# Fitting a minibinder to holo-[acyl-carrier-protein] synthase

How do you grip a surface that is both greasy and charged? Our site, on holo-[acyl-carrier-protein] synthase from Chlamydiota, mixes hydrophobic side chains with arginines, lysines, histidines and acids. A binder must cover the former without stranding the latter. Every structure and outcome here is predicted; none is measured.

Here is the target: MEIIHIGTDIIEIQRIRKAIEKHGKHILNRLFTIKEQEYCLKKAHPFASFAARFAGKEAVAKALGTGIGKIVKWKDIEILKTSSQPEVFLAPHIPASTGINKVILSISHSQNYATATAIALA

And here is our starting minibinder, built from three helices: QEESSESSASMHLNLMVAVFDVMDALKRQGLGEAEAQARAVEIIKEAIREGKTPFRLERIEQVDFMFQ

Folding the sequences together gives this model.
């Protein structure tokens, strides 16, 4: 497999927190799958976990070469921690339209920021 | 504020919050969920066209994609 693209993004955790506190399920359901919401809500720092996944989806979309838009929407990307690293799951139309079916992701956060880096492999 | 230097996550969050703030106002006026969303999307798009927001014109398409 070859590296096709790289994507990165960053967001303030407090901005995610404020948006979720104000708009609740409306913003959660637009950005995150039910599985992602259930996972993040169990964490000691749920808003950091949400922020990391939001930045992660943006980074993945950049690595795909599309960004978030017409082809790739936030819920077309699901980020779940099934092992020591987060794992990226893509809706089936993404490999069909981009030729990319594998994206690896690293996420990190400090007290104030969440950041993510994604690498698309084909 | 200057949009061109912001991360994609930051710009998208700002845009989404703007639409949801309008939706909330419309729902307080008695509109149902779907009607409030459709109207809020059009209000934000029109405000962008009129230069009444800090968002660039190309963000009109982003609003459509976010709320399809």
């Amino acid at each position: 497999m070859e590296i096709i693209h790289i994507g990165t993004d960053i967001i303030e955790i407090q901005r995610i927190r404020k948006a979720i506190e104000k708009h609740g399920k409306h913003i959660l359901n637009r950005l995150f799958t039910i599985k992602e919401q259930e996972y993040c809500l169990k964490k000691a720092h749920p808003f950091a976990s949400f922020a990391a996944r939001f930045a992660g989806k943006e980074a993945v979309a950049k690595a795909l070469g599309t960004g978030i838009g017409k082809i790739v929407k936030w819920k077309d990307i699901e980020i779940l921690k099934t092992s020591s690293q987060p794992e990226v799951f893509l809706a089936p139309h993404i490999p069909a339209s981009t030729g990319i079916n594998k994206v690896i992701l690293s996420i990190s956060h400090s007290q104030n920021y969440a950041t993510a880096t994604a690498i698309a492999l084909a | 504020q200057e949009e061109s230097s912001e991360s994609s996550a930051s710009m998208h969050l700002n845009l989404m919050v703007a639409v949801f703030d309008v939706m909330d106002a419309l729902k307080r006026q008695g509109l149902g969920e779907a009607e409030a969303q459709a109207r809020a999307v059009e209000i934000i798009k029109e405000a962008i066209r009129e230069g009444k927001t800090p968002f660039r014109l190309e963000r009109i398409e982003q609003v459509d994609f976010m709320f399809q």

Each trial swaps residues in the parent, the best design so far. Residues belong to the binder unless marked as the target's.

## Trial 1

We swap Ile60 to Val and Met66 to Glu. Ile60 has no steady target contact; Met66 packs against target Trp74, and its backbone hydrogen-bonds to target Arg30. After these swaps, predicted affinity falls far below the parent's. Val60 remains uninvolved, while Glu66 trades both contacts for target Lys73, the likely cost.

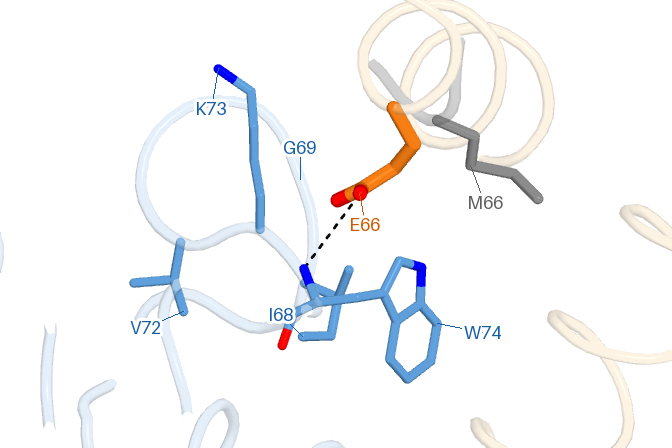
Met66 to Glu near target Lys73 and Trp74, with the old side chain gray, the new one orange and target residues blue. Here and below, any dashes link polar atoms that lie close in one sampled model; some don't hold up in repeat predictions, and the text doesn't count them.

## Trial 2

Next come His12 to Lys and Phe67 to Trp. His12 hydrogen-bonds to target Glu58 and touches target Trp74; Phe67 rests on target Arg30. The pair is computed to be strongly unfavorable for binding. No reliable pose emerges, so we have no contacts to explain why.

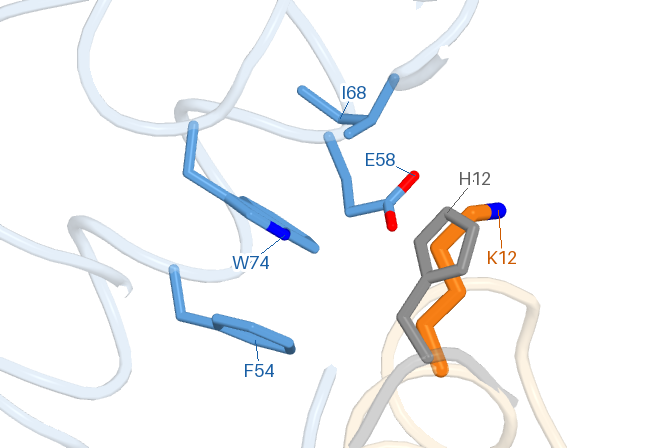
His12 to Lys, with target Phe54, Glu58, Ile68 and Trp74.

## Trial 3

Now take Ser7 to Asn and Ala9 to Lys. Ser7, in a loop, hydrogen-bonds to target Asp9 and Ile10. Ala9, in the first helix, bonds to target Asp9 through its backbone and nestles against target Ile11, Phe54 and Glu58. With these swaps, the modelled binder holds far less tightly. Asn7 loses its grip and Lys9 only grazes the target, suggesting that lysine is too long for the niche.

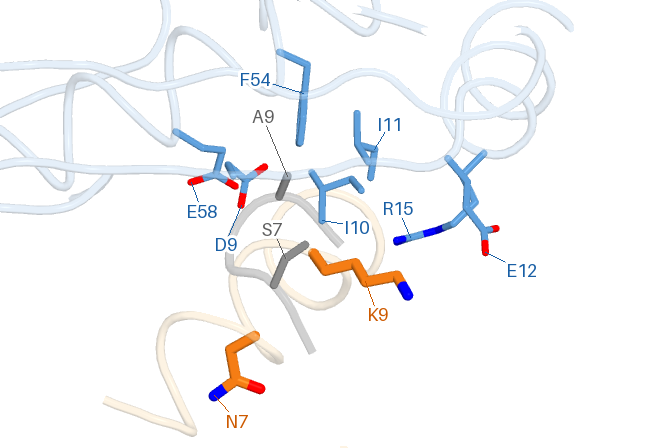
Ser7 to Asn and Ala9 to Lys, with target Asp9, Ile10, Ile11, Phe54 and Glu58.

## Trial 4

In the third helix, we swap Phe65 to Asp and Phe67 to Thr. The rings lie against target Gly69 and Lys70, and target Arg30, respectively. The variant is expected to fall well short of the parent in binding. Asp65 gains a salt bridge to target Lys73, but Thr67 scarcely reaches target Arg30, and Met16 loses some packing. Charge pairing apparently cannot repay the lost coverage.

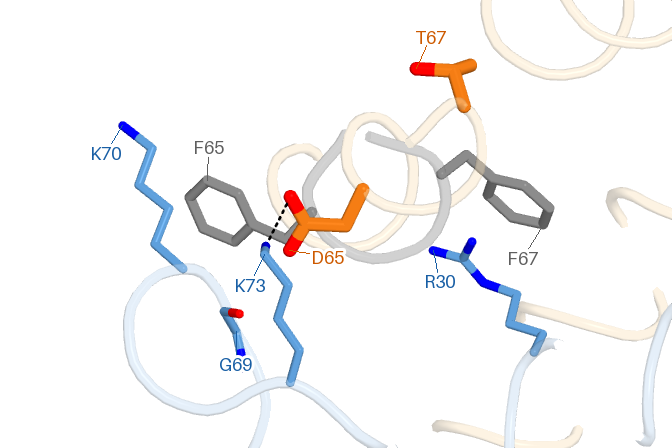
Phe65 to Asp and Phe67 to Thr, with target Arg30, Gly69, Lys70 and Lys73.

## Trial 5

Consider Asp24 to His and Phe67 to Asp. Asp24 hydrogen-bonds to target His23, and Phe67 covers target Arg30. These swaps seem, in the model, to diminish affinity sharply. His24 finds no steady partner, and Asp67 hardly meets the arginine despite its opposite charge. Arginine's flat guanidinium group may prefer a ring here.

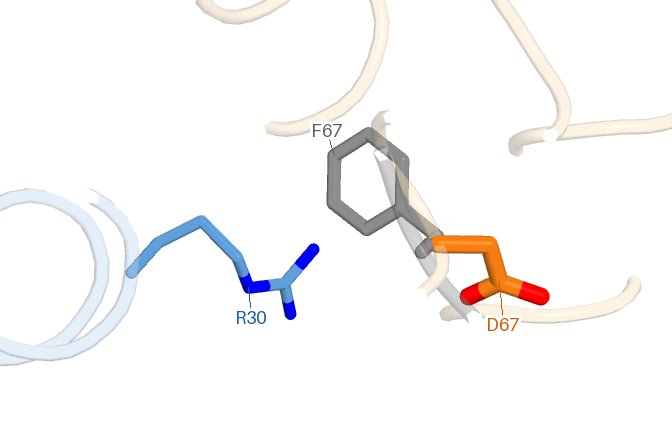
Phe67 to Asp beside target Arg30.

## Trial 6

We try Ala9 to Leu and Phe20 to Tyr. Ala9 occupies its niche by target Phe54; Phe20 lies across target His23, His26 and Ile27. Afterward, the binder shows a large predicted loss in affinity. Tyr20 keeps that packing and adds a hydrogen bond to target Arg30. But Leu9 leaves the niche for target Ile10, and Ser7 loses its hydrogen bonds, so crowding at position 9 is the likelier cause.

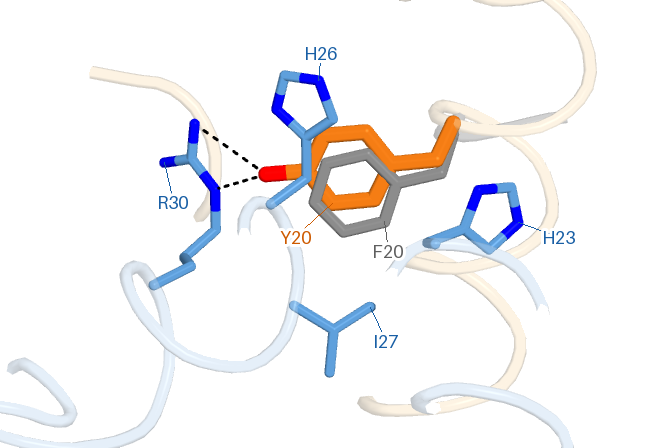
Phe20 to Tyr, with target His23, His26, Ile27 and Arg30.

## Trial 7

Now we swap Phe65 to Tyr and Met66 to Asp. Phe65 touches target Gly69 and Lys70; Met66 touches target Arg30 and Trp74. The pair is predicted to be about neutral for binding, so the parent stays. Tyr65 packs as before. Unlike Glu66, Asp66 preserves the backbone bond to target Arg30 and hydrogen-bonds to target Trp74, which may explain why this acid is tolerated.

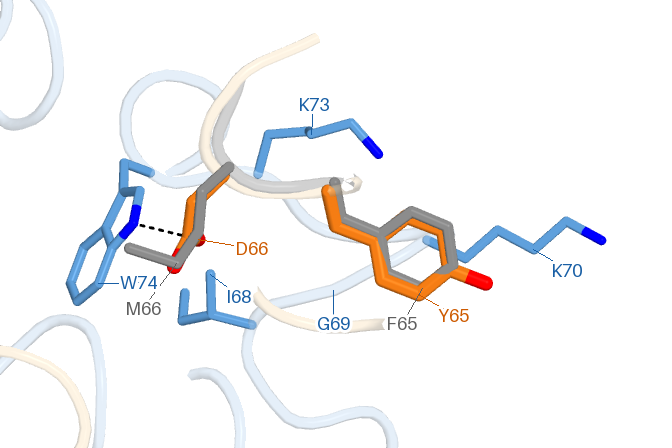
Phe65 to Tyr and Met66 to Asp, with target Gly69, Lys70 and Trp74.

## Trial 8

Take Ser10 to Ala and, in the second helix, Glu33 to Tyr. The old residues hydrogen-bond to target Arg15 and His26, respectively. With these swaps, the modelled binder holds more tightly, and it becomes the parent. Both positions now pack against those same partners. Glu6 also gains a salt bridge to target Arg15, Leu13 reaches target Ala19, and Phe20 reaches target Arg30. Broader packing plausibly outweighs exposed hydrogen bonds, though we cannot credit either swap alone.

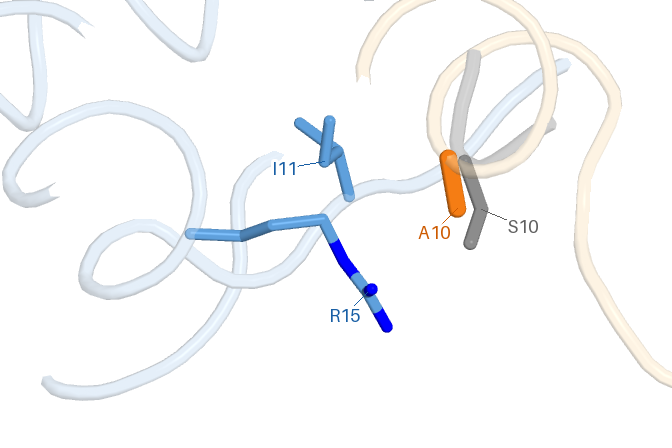
Ser10 to Ala, with target Ile11 and Arg15.

## Trial 9

Next are Phe20 to Trp and Phe65 to Asp. Phe20 spans target His23, His26, Ile27 and Arg30, while Phe65 touches target Gly69. Given these swaps, the variant is expected to bind less well than the parent. Trp20 keeps the same partners and Asp65 adds some, but Met16 loses target Ile27 and Arg30. Its packing also suffered alongside Asp65 earlier, so the larger ring need not be responsible.

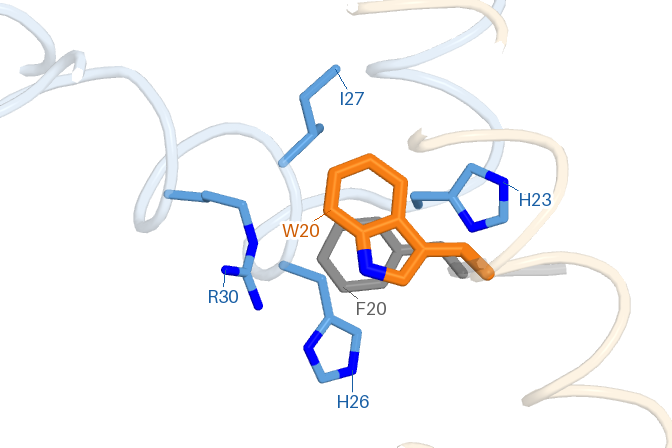
Phe20 to Trp, with target His23, His26, Ile27 and Arg30.

## Trial 10

We swap Phe65 to Tyr and Phe67 to Tyr, where the rings meet target Gly69 and Arg30, respectively. This seems to leave predicted affinity intact, and we keep the parent. Both contacts survive, and Tyr65 also touches target Lys70. Presumably the rings do the work, with room for the hydroxyls.

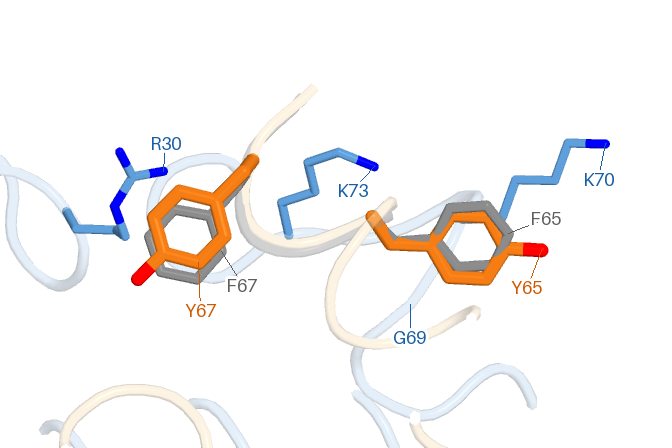
Phe65 to Tyr and Phe67 to Tyr, with target Arg30, Gly69 and Lys70.

## Trial 11

Consider Leu13 to Ala and Tyr33 to Phe. Leu13 sits among target Arg15, Ile16, Ala19 and Phe54; Tyr33 leans on target His26. After these swaps, predicted affinity drops below the parent's. Phe33 keeps its contact, but Ala13 cannot reach target Ile16 or Ala19, and Phe20 and Met66 lose contacts with target Arg30. An underfilled hydrophobic patch is a reasonable explanation.

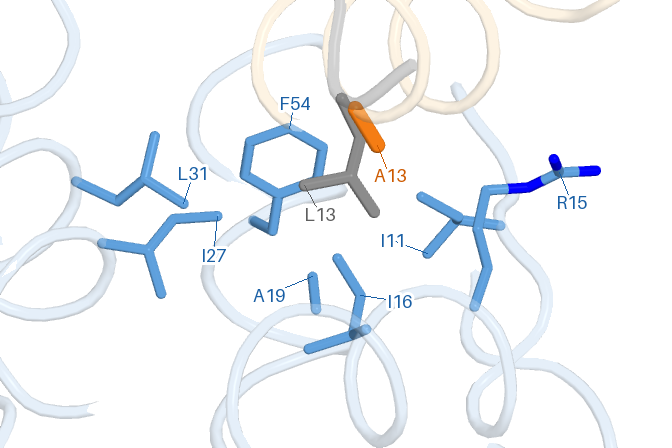
Leu13 to Ala, with target Arg15, Ile16, Ala19 and Phe54.

## Trial 12

Now come Ala9 to Val, in the niche by target Ile11 and Phe54, and Phe65 to Tyr, beside target Gly69. The pair is computed to be strongly unfavorable for binding. Val9 stays in the niche but loses the backbone bond to target Asp9, and Ser7 lets go. Since Tyr65 was tolerated before, even valine is probably too bulky here.

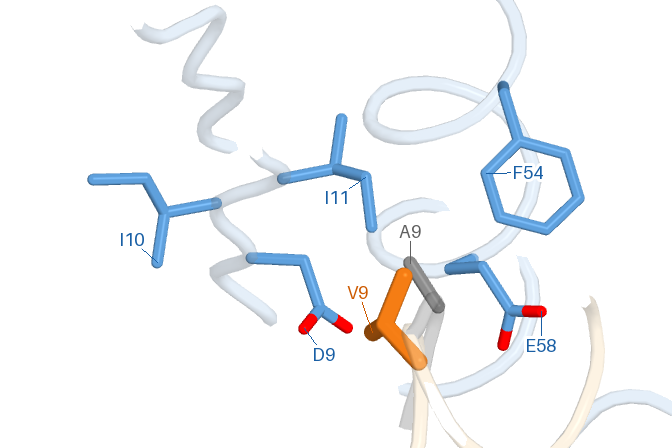
Ala9 to Val, with target Asp9, Ile10, Ile11, Phe54 and Glu58.

## Trial 13

We try Glu6 to Leu and Gln62 to Asn. Glu6 forms a salt bridge with target Arg15, and Gln62 brushes target Ile68. With these swaps, the binder is predicted to hold more tightly, and it becomes the parent. Leu6 only skims the arginine, Asn62 has no steady contact, and His12 now touches target Ile68. These contacts do not really explain the gain.

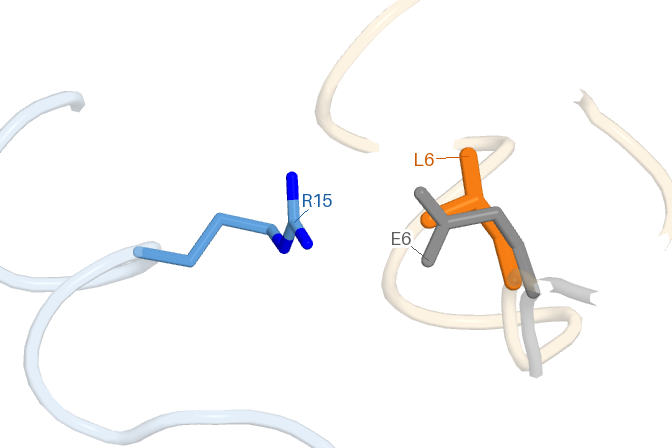
Glu6 to Leu beside target Arg15.

## Trial 14

Take Val63 to Phe and Met66 to Ser. Val63 has no steady partner, whereas Met66 engages target Arg30 and Trp74. The variant is expected to fall far short of the parent in binding. Phe63 takes over target Trp74, and Asp64 bonds to target Arg30 and Lys73, which Ser66 merely grazes. The third helix seems to have shifted, and Phe20 and Gln37 lose target Arg30.

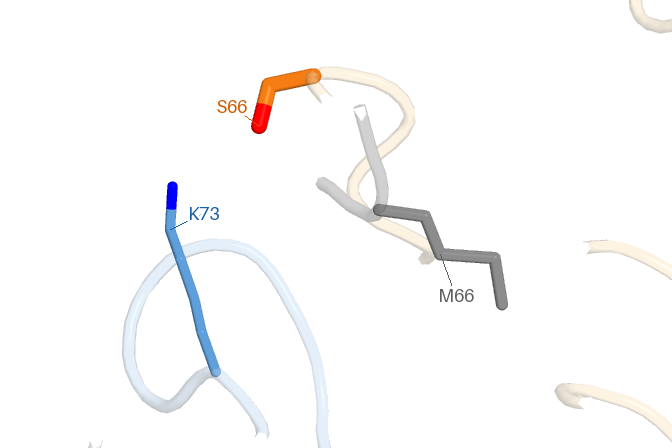
Met66 to Ser near target Lys73, with the old binder laid onto the new pose.

## Trial 15

We return Tyr33 to Glu and swap Phe67 to Pro. The rings rest on target His26 and Arg30, respectively. In the model, this seems to diminish affinity greatly. Glu33 makes no steady contact, Pro67 barely reaches the arginine, and Phe65 loses target Ile68 and Gly69. Proline offers no aromatic face and may also distort the helix end.

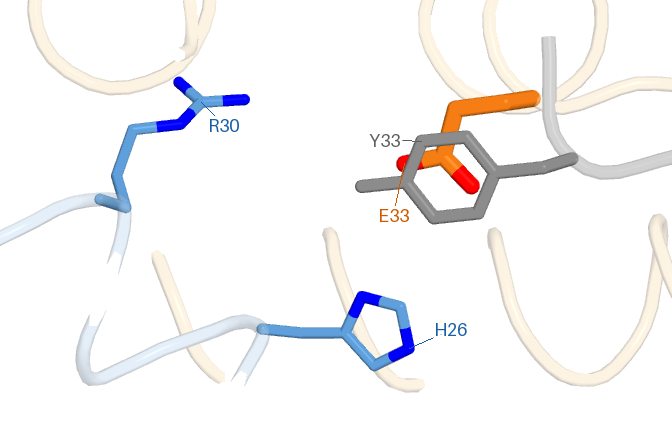
Tyr33 to Glu, with target His26 and Arg30.

## Trial 16

Next are Asn14 to Val and Phe20 to Leu. Asn14 hydrogen-bonds to target Arg15; Phe20 covers target His23, His26, Ile27 and Arg30. Afterward, predicted affinity is about level with the parent's, so the parent stays. Val14 loses the hydrogen bond, while Leu20 keeps every partner except the arginine. Hydrophobic bulk apparently suffices at position 20.

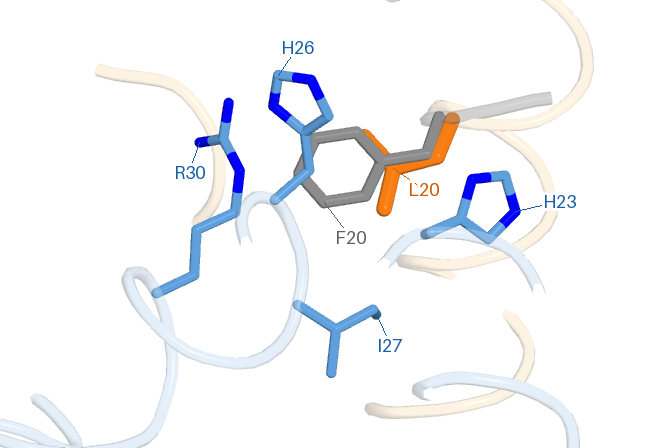
Phe20 to Leu, with target His23, His26, Ile27 and Arg30.

## Trial 17

We swap Gln37 to Asn and Phe67 to Pro. Gln37 hydrogen-bonds to target Arg30, and Phe67 packs against it. The pair is predicted to be strongly unfavorable for binding. Asn37 keeps its bond, but Pro67 hardly touches the arginine and Met66 loses its backbone bond there. Proline is again the likelier cause.

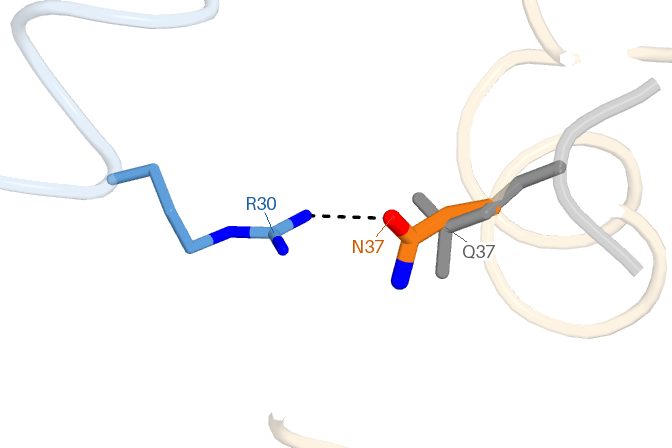
Gln37 to Asn beside target Arg30.

## What this target wants

The best design comes from trial 13 and carries Glu6 to Leu, Ser10 to Ala, Glu33 to Tyr and Gln62 to Asn. It has a confidently modelled interface and is predicted to bind better than the start.

Its sequence is: QEESSLSSAAMHLNLMVAVFDVMDALKRQGLGYAEAQARAVEIIKEAIREGKTPFRLERIENVDFMFQ

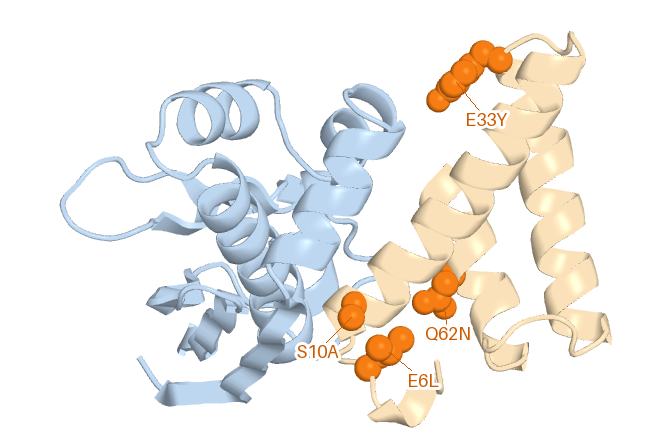
The final complex, with the target pale blue, the binder pale orange and side chains that differ from the start as orange spheres.

Because swaps came in pairs, our lessons about single positions are inferences. Along the first helix, the predictions favor a tiny Ala9 with Ser7 hydrogen-bonded beside it, a full-sized Leu13 against target Ile16 and Phe54, and a hydrophobe such as Phe or Leu at position 20. His12 and Met16 also carry the interface, though neither was tested alone. Ala10 and Tyr33 together favor packing against target Arg15 and His26.

In the third helix, the predictions favor Phe or Tyr at positions 65 and 67, and a residue at 66, Met or Asp, that keeps its backbone bond to target Arg30 while engaging target Trp74. They disfavor enlarging Ala9, shrinking Leu13, and trading the ring at 67 for proline or a small polar side chain, even one whose charge complements the arginine.